The target is molybdenum cofactor guanylyltransferase from Helicobacter pylori.

Target sequence: MKNPIIDNIPCVLLAGGKSSRFTINNIQINKALMPLKSYSSLLEYQYTRLLKLFKQVIISAKKSYELNAPYLLEKESGLFSPLFGIHNAFLTLQTPYIFFIPIDAPLVSFESIKALCGIENFSVVYAKSPTKEHYLISLWHKSTLNALNYTLKTQNYRLSDLVKNTSSVAIHFNQEEEFLNLNTLKDYELAVQILKKRANG

Starting nanobody binder, numbered sequentially along the chain: EVKLVESGGGLVQPGGSLRLSCAASGFNFIYFIMGWYRQTPGKQRDLVADITFNGNADYGDSVKGRFTISRDNTKNTVYLQMNSLKPEDTAVYYCARIGGGLSPSYNYWGQGTQVTVSS

The predicted pose of the binder on its target:
């Protein structure tokens, strides 16, 4: 069976914040450049797989990379928050909905993404796994622009506060492993093992 | 200000070819799906073709195999190569910046260029 493509919602891959880095033996590593599966980098893996599901994928980052992709470059500000990338995406793309996913969540299934993208009439539809809310794995509506403007003006960068102050809903998923964030080398090794198991299945 | 300027329309005999061009300005071209629609009098605009940043193109059934959409991301230009033209292809052709949601209400449109296929 051919997988339907989501053609009415662009996907923005968030590659610009702390989610793009982790430390191994006191050396900071750019996650975007780490190999994953048969791909030369996590960035290439995520971008390539998301294009199998979305007609349009855009990379939000602080710099461009060798991968030929549309990059939405974050303005230099000295401040680090995913809210800057989300806000910039809505100002630039001028679209009613955007799906966001961070680069360090490479295991989120297409089925879960489709479920999130199928919920209408909320400002934010976000994933909740058994252990926590994943506010950056989420469908956002342009109605969040006023809340985004207010949050950036008042410098309160907590995603949970913004989500609580908007018309938002959590979608509950039972499979914790698909929401693994790559924060450590052990997380990376676990992700590699999970991807090998999926390829043999 | 979003601006889309079509060119390349005209009169052509059946079986002939035309190439339409659309010069885009006033927005970041690479972030948008670009396309061509066409309209005959009394009818709604129909999607002819669209194309993503990566060059993935979709076509209306009546033009598949005859028309080719392309884009030049460095020149902010989208093209429609129209081969094997038929009288049924006669229409005003509009360049479109295709909005999110794929609803025409989010599209931005050029002024259109007339294509007439007649012996």

All structures and outcomes here are computed rather than measured, with the effect of each change inferred from the predicted interface.

How does changing the binder's tyrosine 31 to serine affect recognition of the target?

Result: Predicted recognition suffers. Tyr31, in the CDR1 loop, lies against target Pro70, Tyr71, Leu72, Thr92 and Leu93. It also hydrogen bonds to the backbone of target Tyr71 and, through its own backbone, to target Gln56. The serine variant cannot be placed reliably, plausibly because so small a side chain cannot cover this patch. Tyrosine stays.

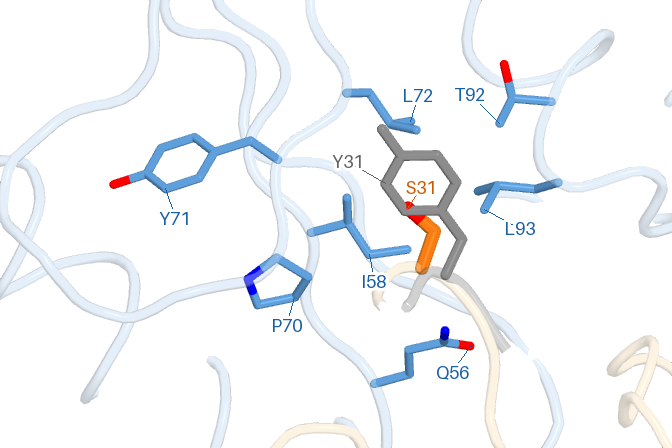
Tyrosine 31 to serine, with the old side chain gray, the new one orange, and target residues including Pro70, Tyr71 and Leu93 blue. In every panel, a dashed line is a polar contact in that particular model; the text follows the consensus of the predictions, so the two can differ.

Where does the binder with tyrosine 106 changed to lysine stand relative to the starting design?

Result: Far behind in predicted binding, so the change is dropped. Tyr106, in CDR3, has no consistent contact with the target, and the lysine variant yields no trustworthy pose. The contacts do not explain this loss.

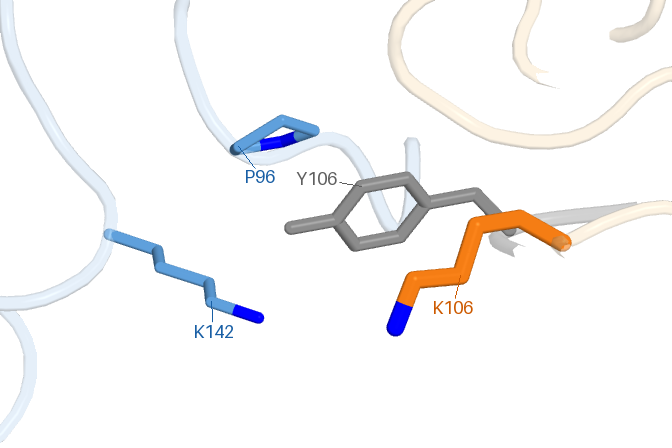
Tyrosine 106 to lysine, with target Pro96 and Lys142.

Does changing tyrosine 31 to phenylalanine reduce the binder's affinity?

Result: No, it raises predicted affinity greatly. Removing the hydroxyl costs the hydrogen bond to the backbone of target Tyr71, but the ring keeps all its packing partners and adds target Ile58. The backbone bond to target Gln56 survives. This largely hydrophobic patch seems to prefer a plain aromatic ring, perhaps because burying a hydroxyl costs more than its bond repays. The Phe31 variant becomes the working design.

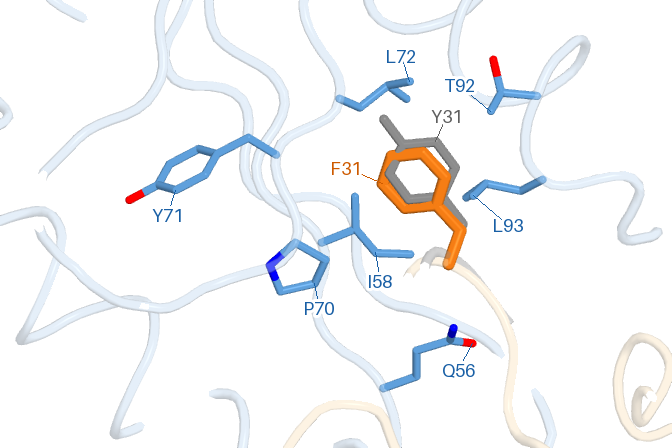
Tyrosine 31 to phenylalanine, with target Ile58, Pro70, Tyr71 and their neighbours.

Is the variant with glycine 100 changed to leucine the better binder here?

Result: No, it is predicted to be comparable. Gly100, in CDR3, only grazes target Thr95 and Pro96. Leucine rests against target Asn8 and Pro10 and makes a backbone hydrogen bond to Thr95, while binder Asn54 picks up target Leu51. The extra contacts bring no clear advantage in this round, and the working design keeps glycine.

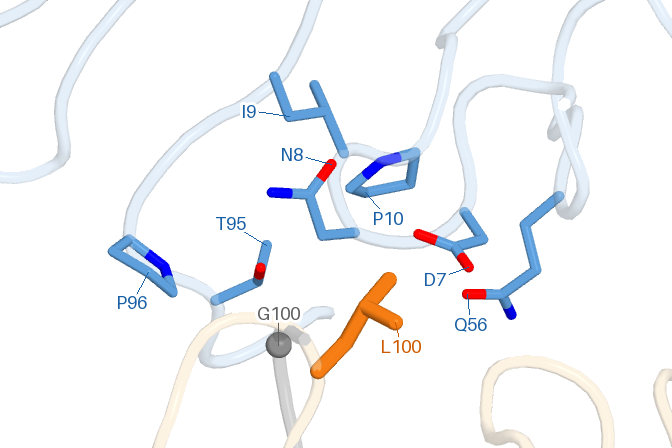
Glycine 100 to leucine, with target residues including Asn8, Pro10 and Thr95.

Does changing the binder's asparagine 56 to glutamine impair binding?

Result: Yes, modelled binding is impaired. Asn56, in CDR2, has no lasting target contact, and the longer glutamine just brushes target Ile5. Binder Tyr106 gains packing with target Pro96 and a hydrogen bond to target Lys142, so the contacts offer no obvious reason for the decline. The change is discarded.

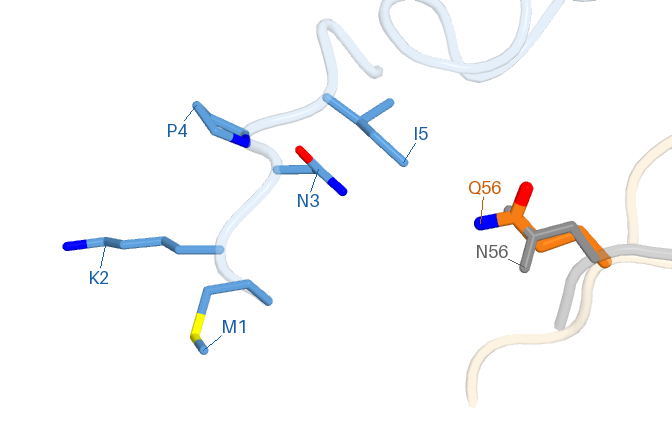
Asparagine 56 to glutamine, with target Met1 through Ile5.

What happens to recognition when the binder's asparagine 56 is changed to arginine?

Result: Predicted recognition improves. Where asparagine has no steady partner, arginine settles against Ile5, in a loop near the target's N-terminus. Its long side chain has a hydrocarbon stretch that may supply the reach and packing that asparagine and glutamine lack. Arg56 joins Phe31 in the working design.

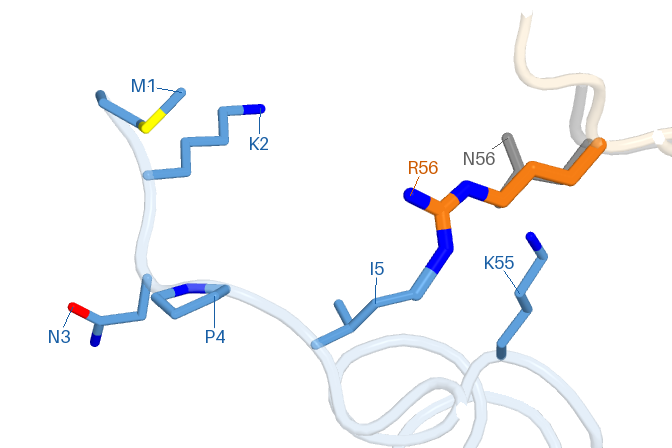
Asparagine 56 to arginine, with target Met1 through Ile5 and Lys55.

Where does changing phenylalanine 53 to glutamine leave the binder relative to the working design?

Result: Far behind in computed binding. Phe53, in CDR2, covers the target loop of Asn68, Ala69 and Pro70, and with glutamine no dependable complex emerges. A flexible, polar amide is probably a poor substitute for a broad ring against alanine and proline. Phe53 stays.

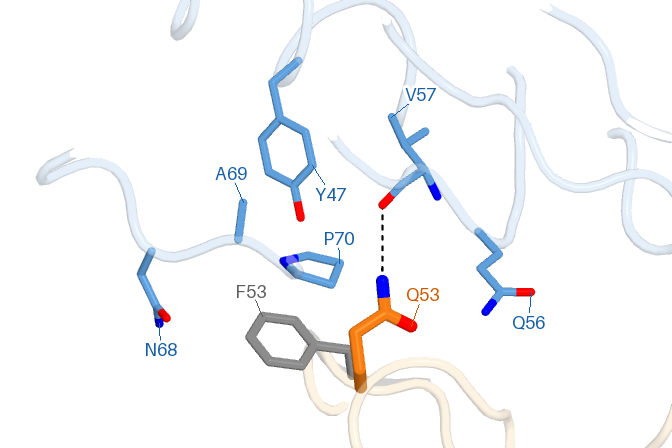
Phenylalanine 53 to glutamine, with target residues including Asn68, Ala69 and Pro70.

Does changing phenylalanine 31 back to tyrosine reduce the binder's affinity?

Result: Yes, predicted affinity falls sharply. The hydrogen bond to the backbone of target Tyr71 returns, but the ring loses target Ile58 and Pro70. Binder Phe32 also lets go of target Leu93, while binder Arg56 gains a hydrogen bond to the backbone of target Leu51. Packing appears to matter more here than added hydrogen bonds, and Phe31 is retained.

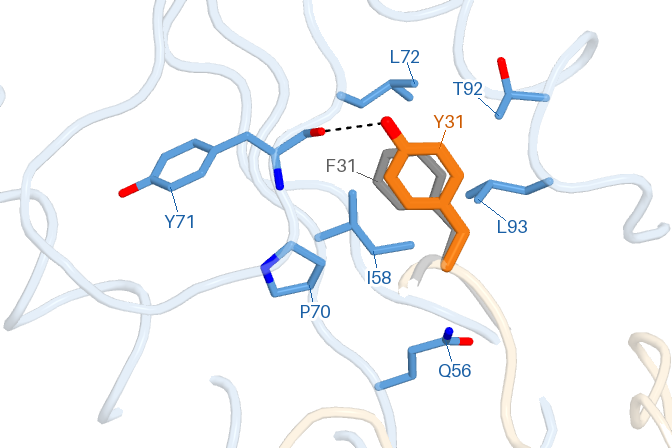
Phenylalanine 31 to tyrosine, with target residues including Ile58, Pro70, Tyr71 and Leu93.

Does changing threonine 52 to serine make for a better binder?

Result: No, it is predicted to be slightly worse. Either residue at this CDR2 position sits against target Lys55, though serine has one less methyl group to offer. Elsewhere, binder Arg56 bonds to the backbone of target Leu51 and binder Tyr106 meets target Pro96, but binder Lys64 comes close to target Lys2. The missing methyl or those neighbouring positive charges could explain the small cost. Threonine remains.

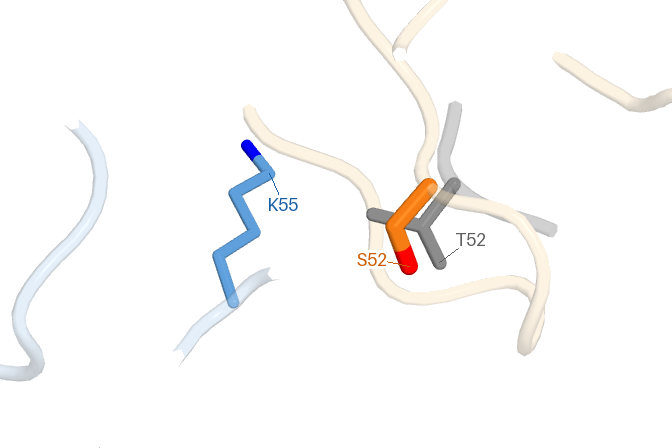
Threonine 52 to serine, with target Lys55.

Does changing the binder's isoleucine 33 to histidine impair binding?

Result: Yes, predicted binding is severely impaired. Ile33, in CDR1, leans on target Lys55, which also forms salt bridges with binder Asp50 and Asp58. The histidine variant's placement is uncertain, but a polar ring may fit poorly along the lysine's hydrocarbon stem. The working design keeps isoleucine.

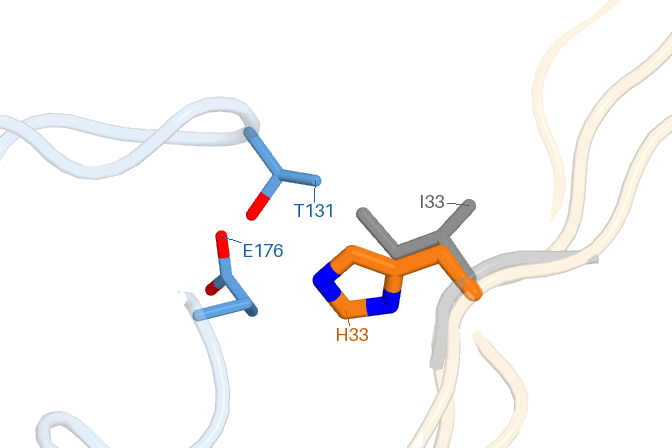
Isoleucine 33 to histidine, with the old binder laid onto the new pose and target Thr131 and Glu176 drawn.

With Arg56 now in the binder, how does changing glycine 100 to leucine affect recognition?

Result: Modelled recognition improves. Glycine only skims target Asn8, Gln94, Thr95 and Pro96, whereas leucine nestles along the target loop of Asp7, Asn8, Ile9 and Pro10. Binder Leu102 also trades target Asn8 for Pro96. The same change makes little difference in the Asn56 design, so its value seems to depend on the surrounding sequence and how CDR3 settles. Leu100 is carried forward.

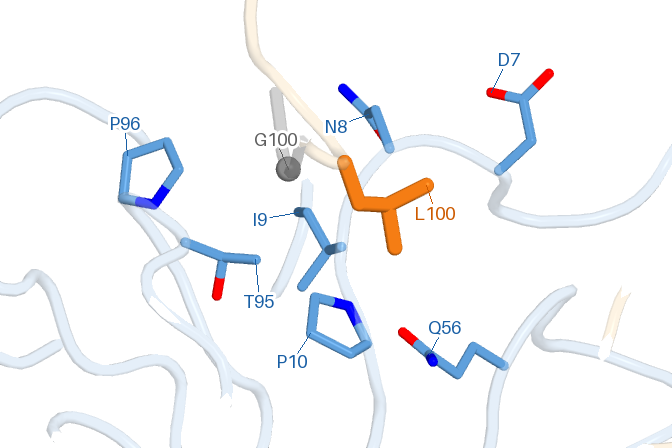
Glycine 100 to leucine, with target Asp7 through Pro10, Thr95 and Pro96.

Where does the binder with leucine 102 changed to valine stand against the working design?

Result: Far behind in predicted binding. Leu102, in CDR3, reaches target Pro96, while the shorter valine holds no steady contact. Binder Asn54, Arg56 and Leu100 also lose their packing with target Leu51, Ile5 and Asn8, respectively, although binder Asn28 gains target Thr92. Such scattered effects suggest that the whole binder shifts. Leu102 stays.

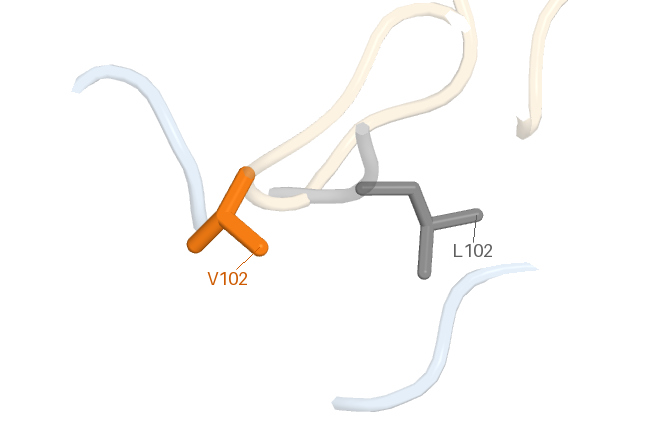
Leucine 102 to valine, with the old binder laid onto the new pose and no target residue close enough to draw.

Does changing phenylalanine 31 to glutamine lower the binder's affinity?

Result: Yes, computed affinity drops a long way. Glutamine keeps the backbone bond to target Gln56 and adds a bond to the backbone of target Tyr71, but all the ring's packing disappears. Binder Phe32, Phe53 and Asn54 lose contacts too, despite new ones for binder Phe53, Arg56 and Leu100. Hydrogen bonding again seems unable to replace a snug nonpolar ring, and the change is dropped.

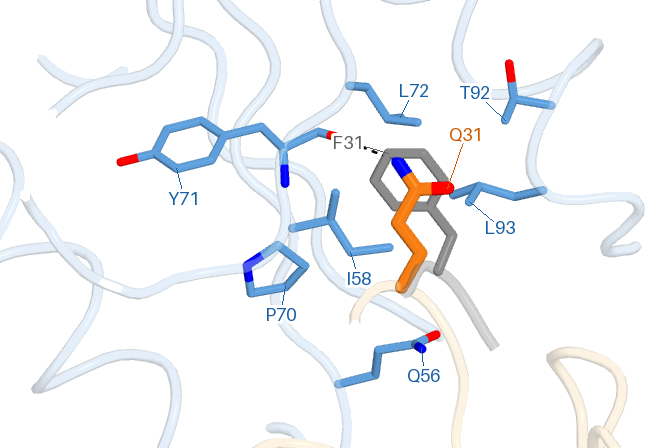
Phenylalanine 31 to glutamine, with target residues including Gln56, Ile58 and Tyr71.

Is the variant with asparagine 54 changed to methionine the better binder?

Result: No, it is predicted to be much worse. Asn54, in CDR2, hydrogen bonds to Tyr47 and touches Leu51, both in a helical part of the target. Methionine gives up both interactions and simply rests against Tyr47, while binder Leu100 gains a backbone bond to target Thr95. This spot appears to need a compact polar group, so asparagine stays.

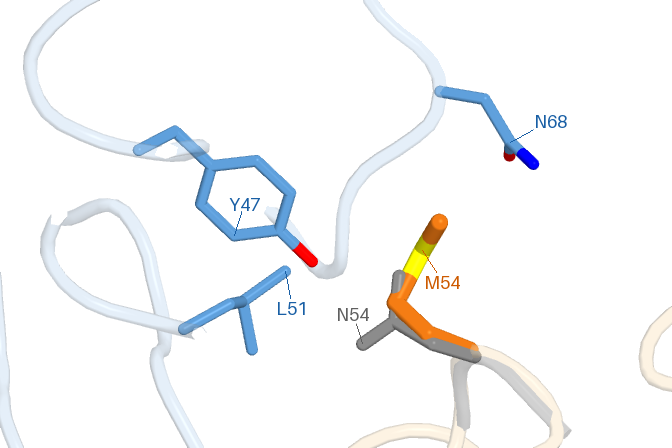
Asparagine 54 to methionine, with target Tyr47, Leu51 and Asn68.

With Leu100 in place, does changing the binder's phenylalanine 31 to tyrosine impair binding?

Result: Yes, binding is expected to weaken. Tyrosine once more bonds to the backbone of target Tyr71 while losing target Ile58 and Pro70, and in this round binder Asn54 also loses target Leu51. The repeated trade suggests that satisfying the hydroxyl draws the ring away from its best fit. Phe31 is kept.

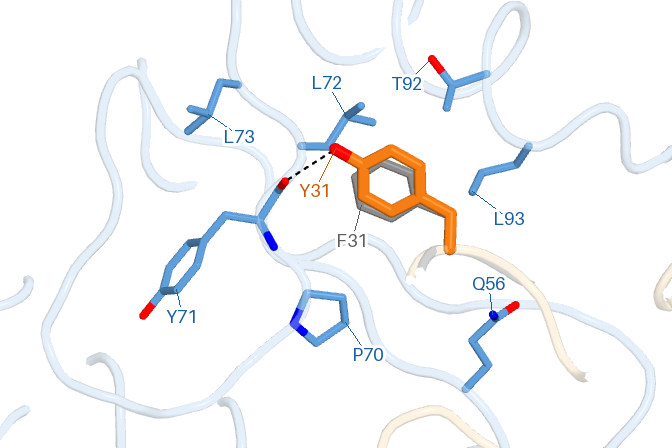
Phenylalanine 31 to tyrosine, with target Gln56, Pro70 through Leu73, Thr92 and Leu93.

What does changing the binder's leucine 100 to alanine do to recognition?

Result: Predicted recognition suffers. Alanine gives up the target stretch from Asp7 to Pro10 and touches Thr95 instead. Binder Leu102 leaves target Pro96 for Asp7 and Asn8, and binder Arg56 ends up near the similarly charged target Lys2. A single methyl is probably too short to maintain the arrangement of the two leucines, so Leu100 stays.

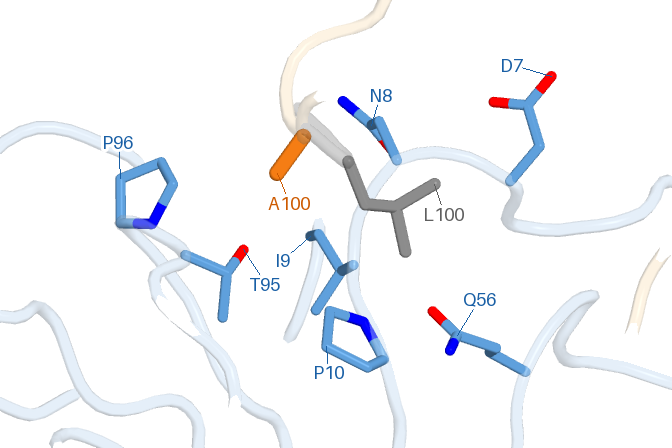
Leucine 100 to alanine, with target residues including Asp7 through Pro10 and Thr95.

The best design overall carries three changes: tyrosine 31 to phenylalanine, asparagine 56 to arginine and glycine 100 to leucine. It is predicted to bind far better than the starting nanobody, and its interface is modelled with confidence.

Final sequence: EVKLVESGGGLVQPGGSLRLSCAASGFNFIFFIMGWYRQTPGKQRDLVADITFNGRADYGDSVKGRFTISRDNTKNTVYLQMNSLKPEDTAVYYCARIGLGLSPSYNYWGQGTQVTVSS

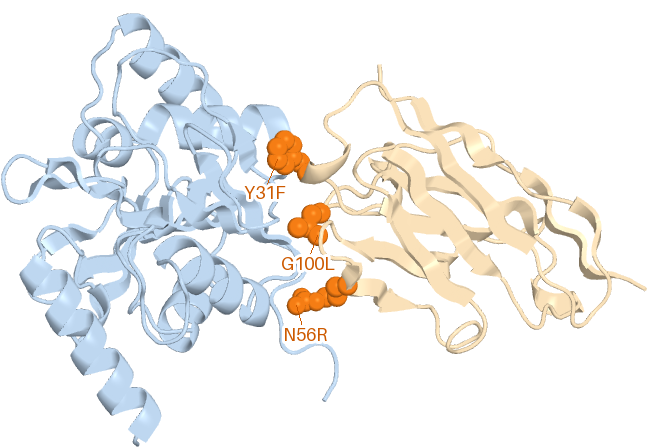
The whole final complex, with the target pale blue, the binder pale orange and the changed side chains Phe31, Arg56 and Leu100 as orange spheres.

So what does this target want from a binder? The predictions favor two nonpolar aromatic rings: Phe31 on the target patch around Ile58, Pro70 and Leu93, and Phe53 on the target loop from Asn68 to Pro70. They also favor keeping binder Ile33 and, more mildly, Thr52 against target Lys55. Binder Asp50 and Asp58 pair with that lysine's charge, though neither is tested by a change. At binder position 54, the preference is for a small hydrogen-bonding partner for target Tyr47.

Elsewhere the predictions favor reach, with binder Arg56 meeting target Ile5, binder Leu102 meeting target Pro96, and binder Leu100 lying along target Asp7 to Pro10, a benefit seen only once Arg56 is present. They argue against shortening those leucines, putting polar groups at binder positions 31, 33 and 53, or replacing Asn54 with methionine. They also disfavor lysine in place of binder Tyr106, a reminder that a residue with no steady target contact is not necessarily free to change.